Mutating a minibinder against hexulose-6-phosphate synthase

The binder covered a surface made of beta strands, a neighbouring helix and the loops around them, on a target listed as hexulose-6-phosphate synthase from Betaproteobacteria. It was a helical protein of 93 residues, with its third helix along the strands and its fourth against the target's helix. The structures and binding effects described here may be plausible, but all were computed and none was measured.

Target sequence: MSKRQKRLERFLAIPKDFRWDELVTVMEDLGFDLDQSGGGSHGHFVLRTDPDKVIATYRPHPNGIMYSVQIKETVKKLKELGVLK

Starting binder: DKEKEKALKLLKKALKKKRKKFNKLIEKYRKGSPREKFKIKYEFMFHIQEAINEVNEKYKLSEEFLEDFFEFLRDFEKNPDKYVKLLEKWINQ

Structure prediction before any mutation:
Amino acid sequence: MSKRQKRLERFLAIPKDFRWDELVTVMEDLGFDLDQSGGGSHGHFVLRTDPDKVIATYRPHPNGIMYSVQIKETVKKLKELGVLK
Amino acid sequence: DKEKEKALKLLKKALKKKRKKFNKLIEKYRKGSPREKFKIKYEFMFHIQEAINEVNEKYKLSEEFLEDFFEFLRDFEKNPDKYVKLLEKWINQ
Repeated sequence: MSKRQKRLERFLAIPKDFRWDELVTVMEDLGFDLDQSGGGSHGHFVLRTDPDKVIATYRPHPNGIMYSVQIKETVKKLKELGVLK
Repeated sequence: DKEKEKALKLLKKALKKKRKKFNKLIEKYRKGSPREKFKIKYEFMFHIQEAINEVNEKYKLSEEFLEDFFEFLRDFEKNPDKYVKLLEKWINQ
């Protein structure tokens, strides 16, 4: 099993210790870029092949550990956008 | 529910601190083309998310409150004109 596949499987398991940096890597694997160009600390994920497909989420303070609700919402959005089945 | 009411008060306070930023974004949004409005909507959402982070540094937010918050963000994403109008009225009172 590839490193990319292992990261995706971990993400989909909705782990309680999933870090922001892990999310960024998973989203890049899925074809998104993190766009921080909106002045200041602006950040959201934009699909490289369709800039109208956006996932807006954020790095939780202070430690960058994602809430389970955030991961669940991100999975839901990925399915709605047709990136995941 | 007392926890939900307190979390909401703290979030509203954190949003009020961003009054100048939001007024600037409202002005840009109104003048913007449809493409510019699309992009500026995500700037609004980012600053709203920064506000929830500020609250979370001081107060542990329940999963139930966070579910409601994400439901609000989904509605904002779908209906930005509505919420930009509401934000303008509220922030400038």

Design 1. The starting binder was mutated from Y to S at position 42, in helix 3, where the tyrosine had lain against the target's strand residues H44, V54 and A56. The variant was predicted to be a much weaker binder. Serine kept only the contact with H44, and although some contacts formed elsewhere, binder N53 lost its hydrogen bond to the backbone of target R59. The small side chain probably left exposed a largely nonpolar patch that the ring had covered.

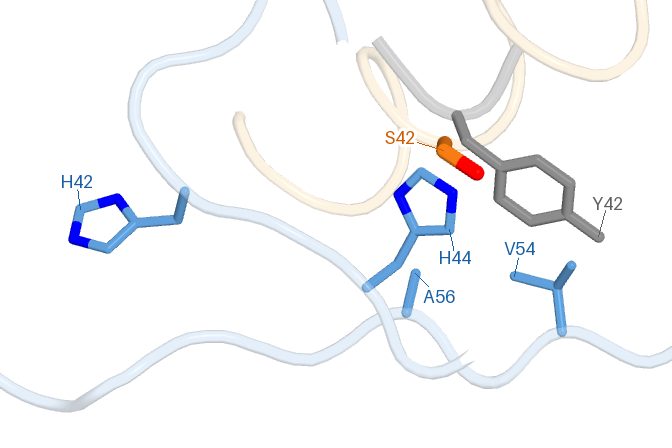
Y to S at binder position 42 beside target H42, H44, V54 and A56, with the old side chain in gray, the new one in orange and the target's residues in blue. The close-ups each come from a single predicted structure, whose polar contacts are dashed; the description keeps to bonds found in a majority of the models.

Design 2. Helix 4 received E to R at position 67 and E to D at position 77. Binder E67 had touched target V69, and binder E77 had formed a salt bridge with target K77. For predicted binding, the pair was strongly detrimental. Both contacts survived, so they did not explain the loss. Arginine may have been unwelcome near the target's lysines, or the shorter aspartate may have made a poorer bridge, but the effects could not be separated.

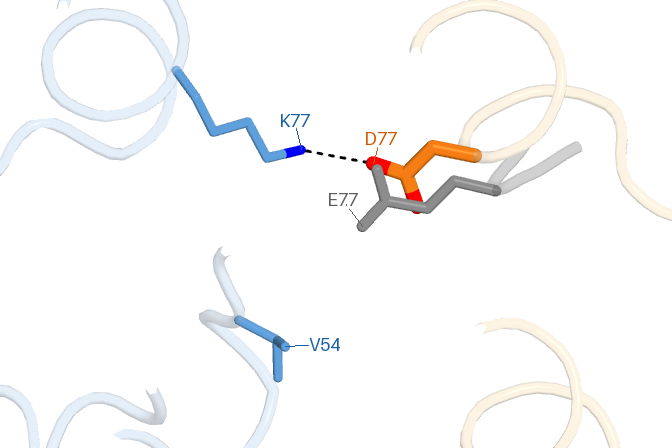
E to D at binder position 77, with target V54 and K77.

Design 3. The mutation was N to F at position 53, in helix 3. The asparagine had touched target Y58, P60 and H61 and hydrogen-bonded to the backbone of R59 and H61. With it in the sequence, computed affinity was higher, and this became the best design so far. Phenylalanine sat among target Y58, Y67, V69 and Q70, where strand meets helix. Neighbouring contacts shifted too, with binder F46 and E50 reaching target Y58 and binder E63 pairing with target K72. Burying a ring in this aromatic and aliphatic corner seemed to outweigh the lost hydrogen bonds.

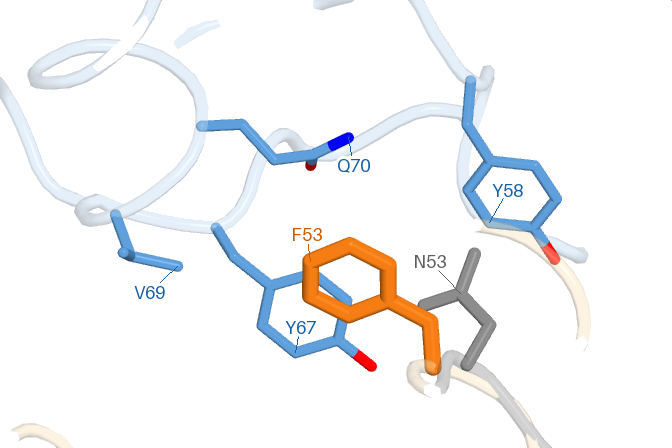
N to F at binder position 53, with the old binder laid onto the new pose and target Y58, Y67, V69 and Q70 drawn.

Design 4. E to A at position 77 replaced the helix 4 glutamate that paired with target K77. This yielded a binder expected to grip far less firmly than the best design so far. Alanine made no lasting contact with the target, and small gains along helix 3 did not compensate. The salt bridge probably helped to secure this end of the interface.

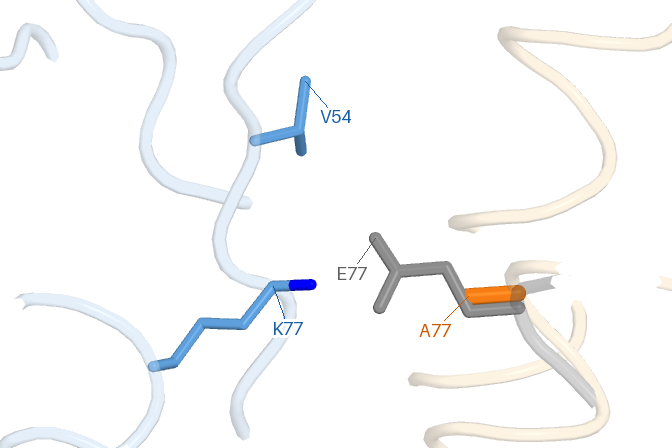
E to A at binder position 77, with target V54 and K77.

Design 5. Helix 3 was mutated from I to T at position 40 and from F to S at position 46. The isoleucine had no persistent target contact, while the phenylalanine had rested on target S41, H42 and Y58. The binder became tighter in the prediction, and both mutations were carried forward. T40 stayed off the interface, but S46 touched target H42 and hydrogen-bonded to the backbone of G43 and T57. Binder H47 also gained a hydrogen bond to target H42, and binder R35 one to the backbone of target P51. A small polar residue may have let the helix settle against the strands, although this design alone could not divide the credit.

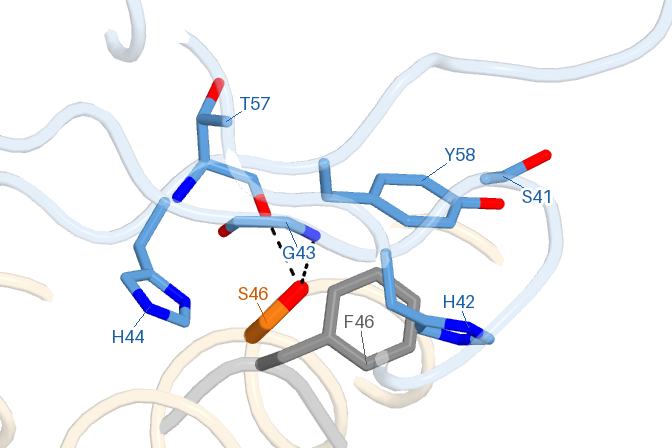
F to S at binder position 46, with target S41, H42, G43, H44, T57 and Y58.

Design 6. Next came E to F at position 50, in helix 3, where the glutamate had hydrogen-bonded to target H42 and lain against H42 and Y58. The variant was modelled as a far weaker binder than the best design so far. The ring touched H42, Y58 and H61 but could not make the hydrogen bond. Extra packing was apparently a poor trade for a polar partner to the histidine.

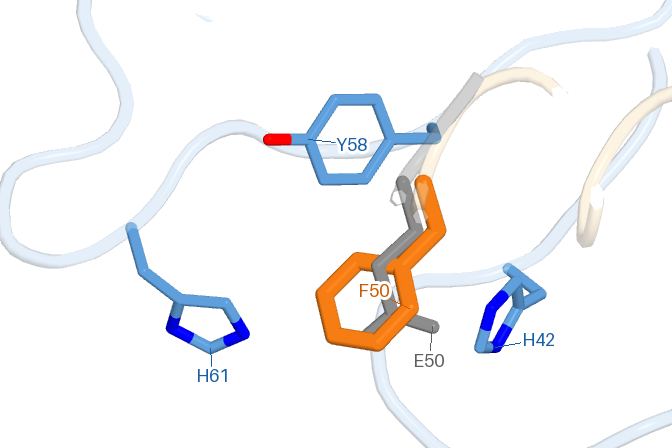
E to F at binder position 50, with target H42, Y58 and H61.

Design 7. F to H at position 22 changed a helix 2 residue that had no regular contact with the target. The mutation was predicted to benefit binding, and this became the best design so far. Histidine did not engage the target either, so the contacts offered no explanation. An effect on the binder's own helix packing was one possibility.

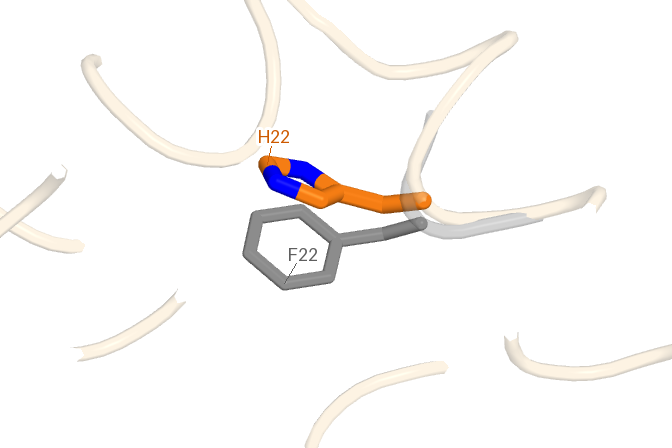
F to H at binder position 22, with no target residue close enough to be drawn.

Design 8. Helix 3 took H to F at position 47 and Q to M at position 49. The histidine had touched and hydrogen-bonded to target H42, while the glutamine had bonded to the backbone of target A56 and leaned on Y58. With both mutations in place, predicted affinity was lower. F47 still touched H42, and M49 lay along A56, T57 and Y58, but neither kept its hydrogen bond. Either loss could have been responsible.

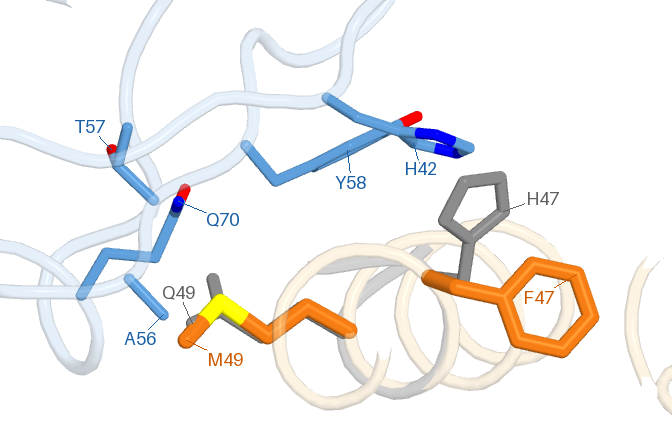
H to F at binder position 47 and Q to M at position 49, with target H42, A56, T57, Y58 and Q70.

Design 9. Q to M at position 49 was made alone, again replacing the glutamine that met target A56 and Y58. The resulting binder was expected to hold on about as firmly as the best design so far, and it was not adopted. Methionine spread over A56, T57 and Y58, which perhaps offset the missing backbone bond. This pointed to position 47 as the likelier source of the loss in design 8.

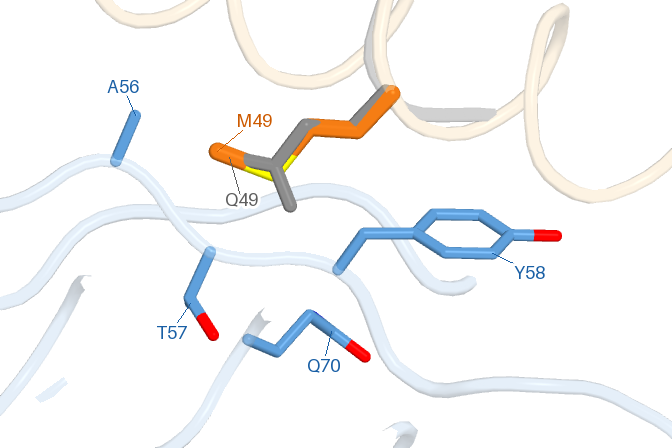
Q to M at binder position 49, with target A56, T57, Y58 and Q70.

Design 10. E to L at position 50 returned to the glutamate that bonded to target H42 and touched Y58. The binder became much weaker in the model. Leucine reached only Y58. Aromatic and aliphatic replacements had now both fared badly here, suggesting that the glutamate's polar interaction with H42 mattered more than nonpolar bulk.

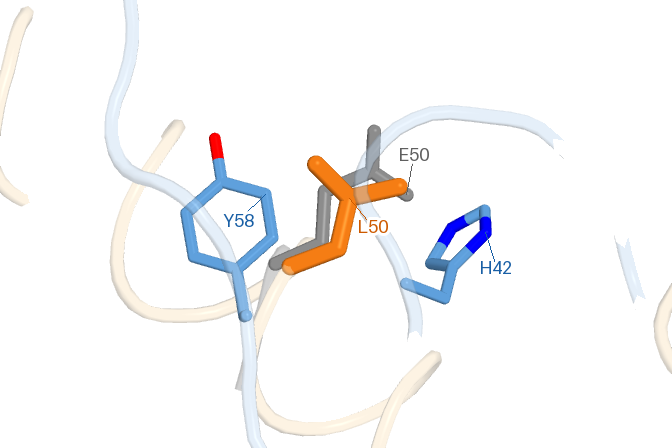
E to L at binder position 50, with target H42 and Y58.

Design 11. R to E at position 74 reversed a charge in helix 4. The arginine had formed a salt bridge with target E73 while sitting near the like-charged K76. The variant was predicted to be a roughly equally effective binder, and the best design so far was kept. Glutamate paired with K76 but came close to target E73 and E80. On this mixed-charge face of the target's helix, either sign seemed to bring both attraction and repulsion.

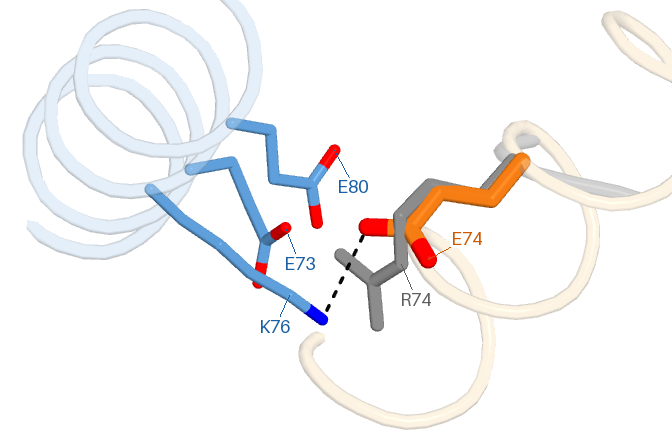
R to E at binder position 74, with target E73, K76 and E80.

Design 12. The mutations were K to H at position 18, in a loop, and N to D at position 23, in helix 2. Neither original residue had a sustained contact with the target. Together they were highly detrimental to computed binding. The new residues also stayed clear of the target, and the only added contact, between binder K21 and target H42, did not account for the drop. Both mutations made the binder less positive, which might have disturbed its own structure.

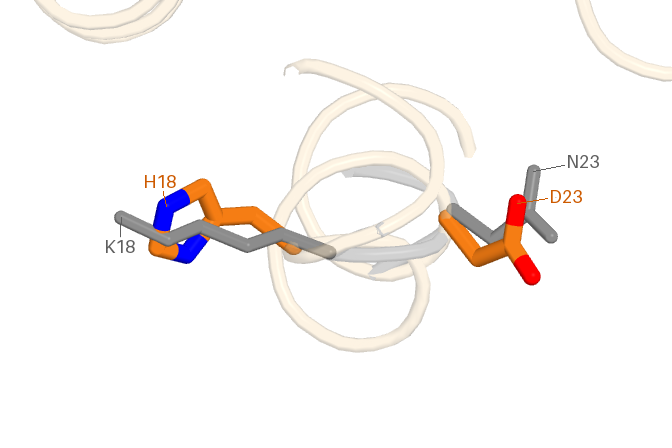
K to H at binder position 18 and N to D at position 23, with no target residue close enough to be drawn.

Design 13. F to Y at position 70 added a hydroxyl to the helix 4 ring that sat against target V69, Q70 and E73. Expected affinity was essentially unchanged, and the mutation was not carried forward. Tyrosine kept V69 and E73 but no longer touched target Q70. The shared aromatic ring probably did most of the work.

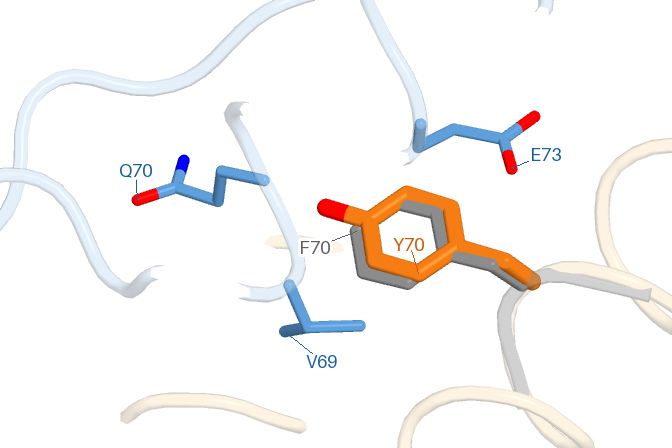
F to Y at binder position 70, with target V69, Q70 and E73.

Design 14. H to F at position 47 was combined with F to Y at position 70. The histidine had bonded to target H42, and the phenylalanine had covered target V69, Q70 and E73. This gave a binder predicted to grip less firmly than the best design so far. Y70 retained those contacts, whereas F47 touched H42 without a hydrogen bond. F47 had now lowered predicted binding alongside two different mutations that were each neutral alone, making the lost bond the likely cause.

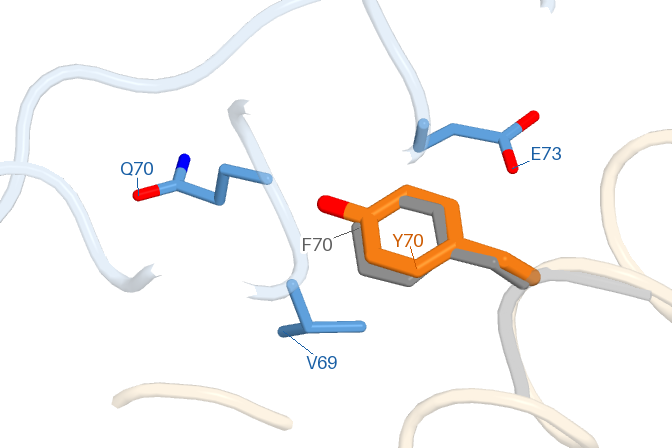
F to Y at binder position 70, with target V69, Q70 and E73.

Design 15. S to F at position 46 restored the starting residue in place of the serine that touched target H42 and bonded to the backbone of G43 and T57. The modelled binder became far weaker. The ring lay on target S41, H42 and Y58, and the backbone bonds disappeared. Binder E50 also lost its hold on target H42, and binder E57 its hydrogen bond to target Y67. Bulk here probably propped the helix away from its polar partners. Because T40 was still present, this supported S46 as the main reason for the gain in design 5.

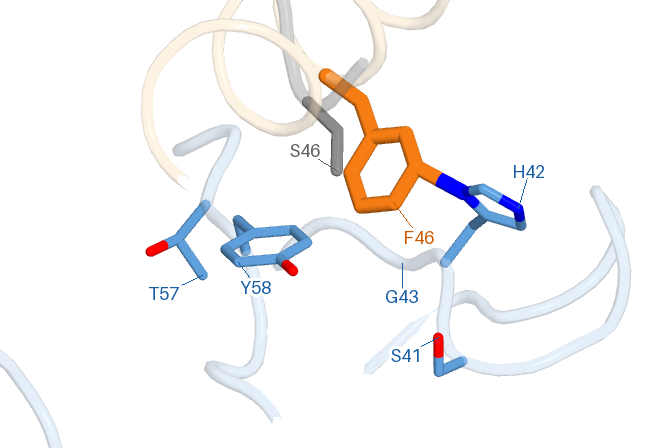
S to F at binder position 46, with target S41, H42, G43, T57 and Y58.

Design 16. E to Q at position 57, in helix 3, was paired with E to L at position 77, in helix 4. Binder E57 had hydrogen-bonded to target Y67, and binder E77 had bridged to target K77. The variant was computed to be a much weaker binder. Q57 bonded to the backbone of target H61 instead, while L77 only grazed K77. Losing that salt bridge could have been enough, as design 4 suggested, so the effect at position 57 remained unresolved.

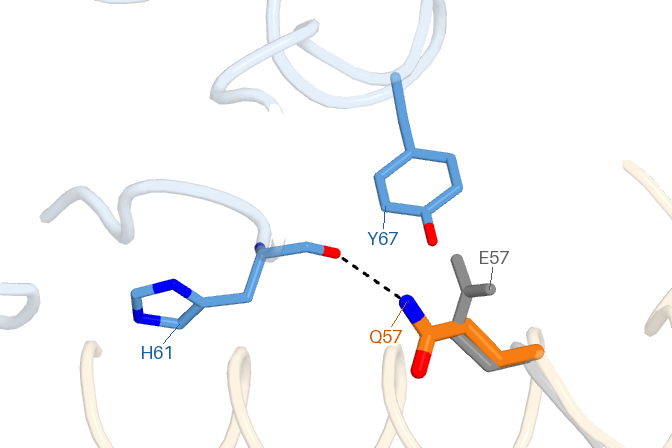
E to Q at binder position 57, with target H61 and Y67.

The best design overall was design 7, which carried F to H at position 22, I to T at 40, F to S at 46 and N to F at 53. It was predicted to bind far better than the starting binder, with a confidently modelled interface.

Final binder: DKEKEKALKLLKKALKKKRKKHNKLIEKYRKGSPREKFKTKYEFMSHIQEAIFEVNEKYKLSEEFLEDFFEFLRDFEKNPDKYVKLLEKWINQ

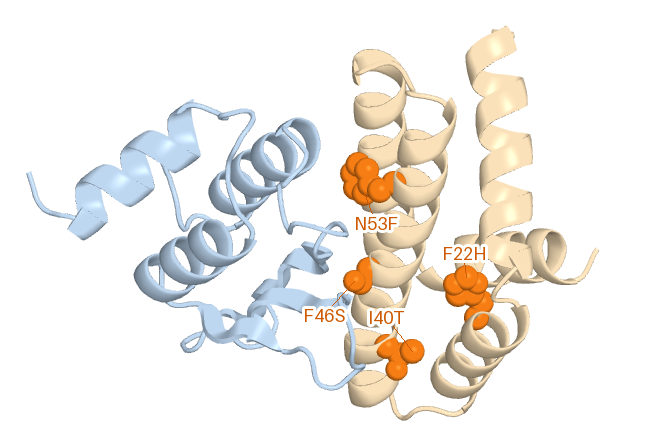
The whole final complex, with the target in pale blue, the binder in pale orange and the side chains that differ from the start as orange spheres.

Against this target, the predictions favored large rings at both ends of a polar stretch of binder helix 3: Y42 over target H44 and V54, and F53 among target Y58, Y67, V69 and Q70. Between them, they favored a small hydrogen-bonding serine at position 46, close to the strand backbone, with H47 and E50 bonding to target H42. On helix 4, they favored glutamate at position 77, facing target K77. There was latitude for Q or M at binder position 49, F or Y at 70, and R or E at 74. They argued against shrinking position 42 to serine, placing a bulky ring at 46, putting nonpolar residues at 47 or 50, and removing the charge at 77. Positions away from the interface also mattered, with histidine favored at 22 and H18 together with D23 disfavored, for reasons the contacts did not reveal.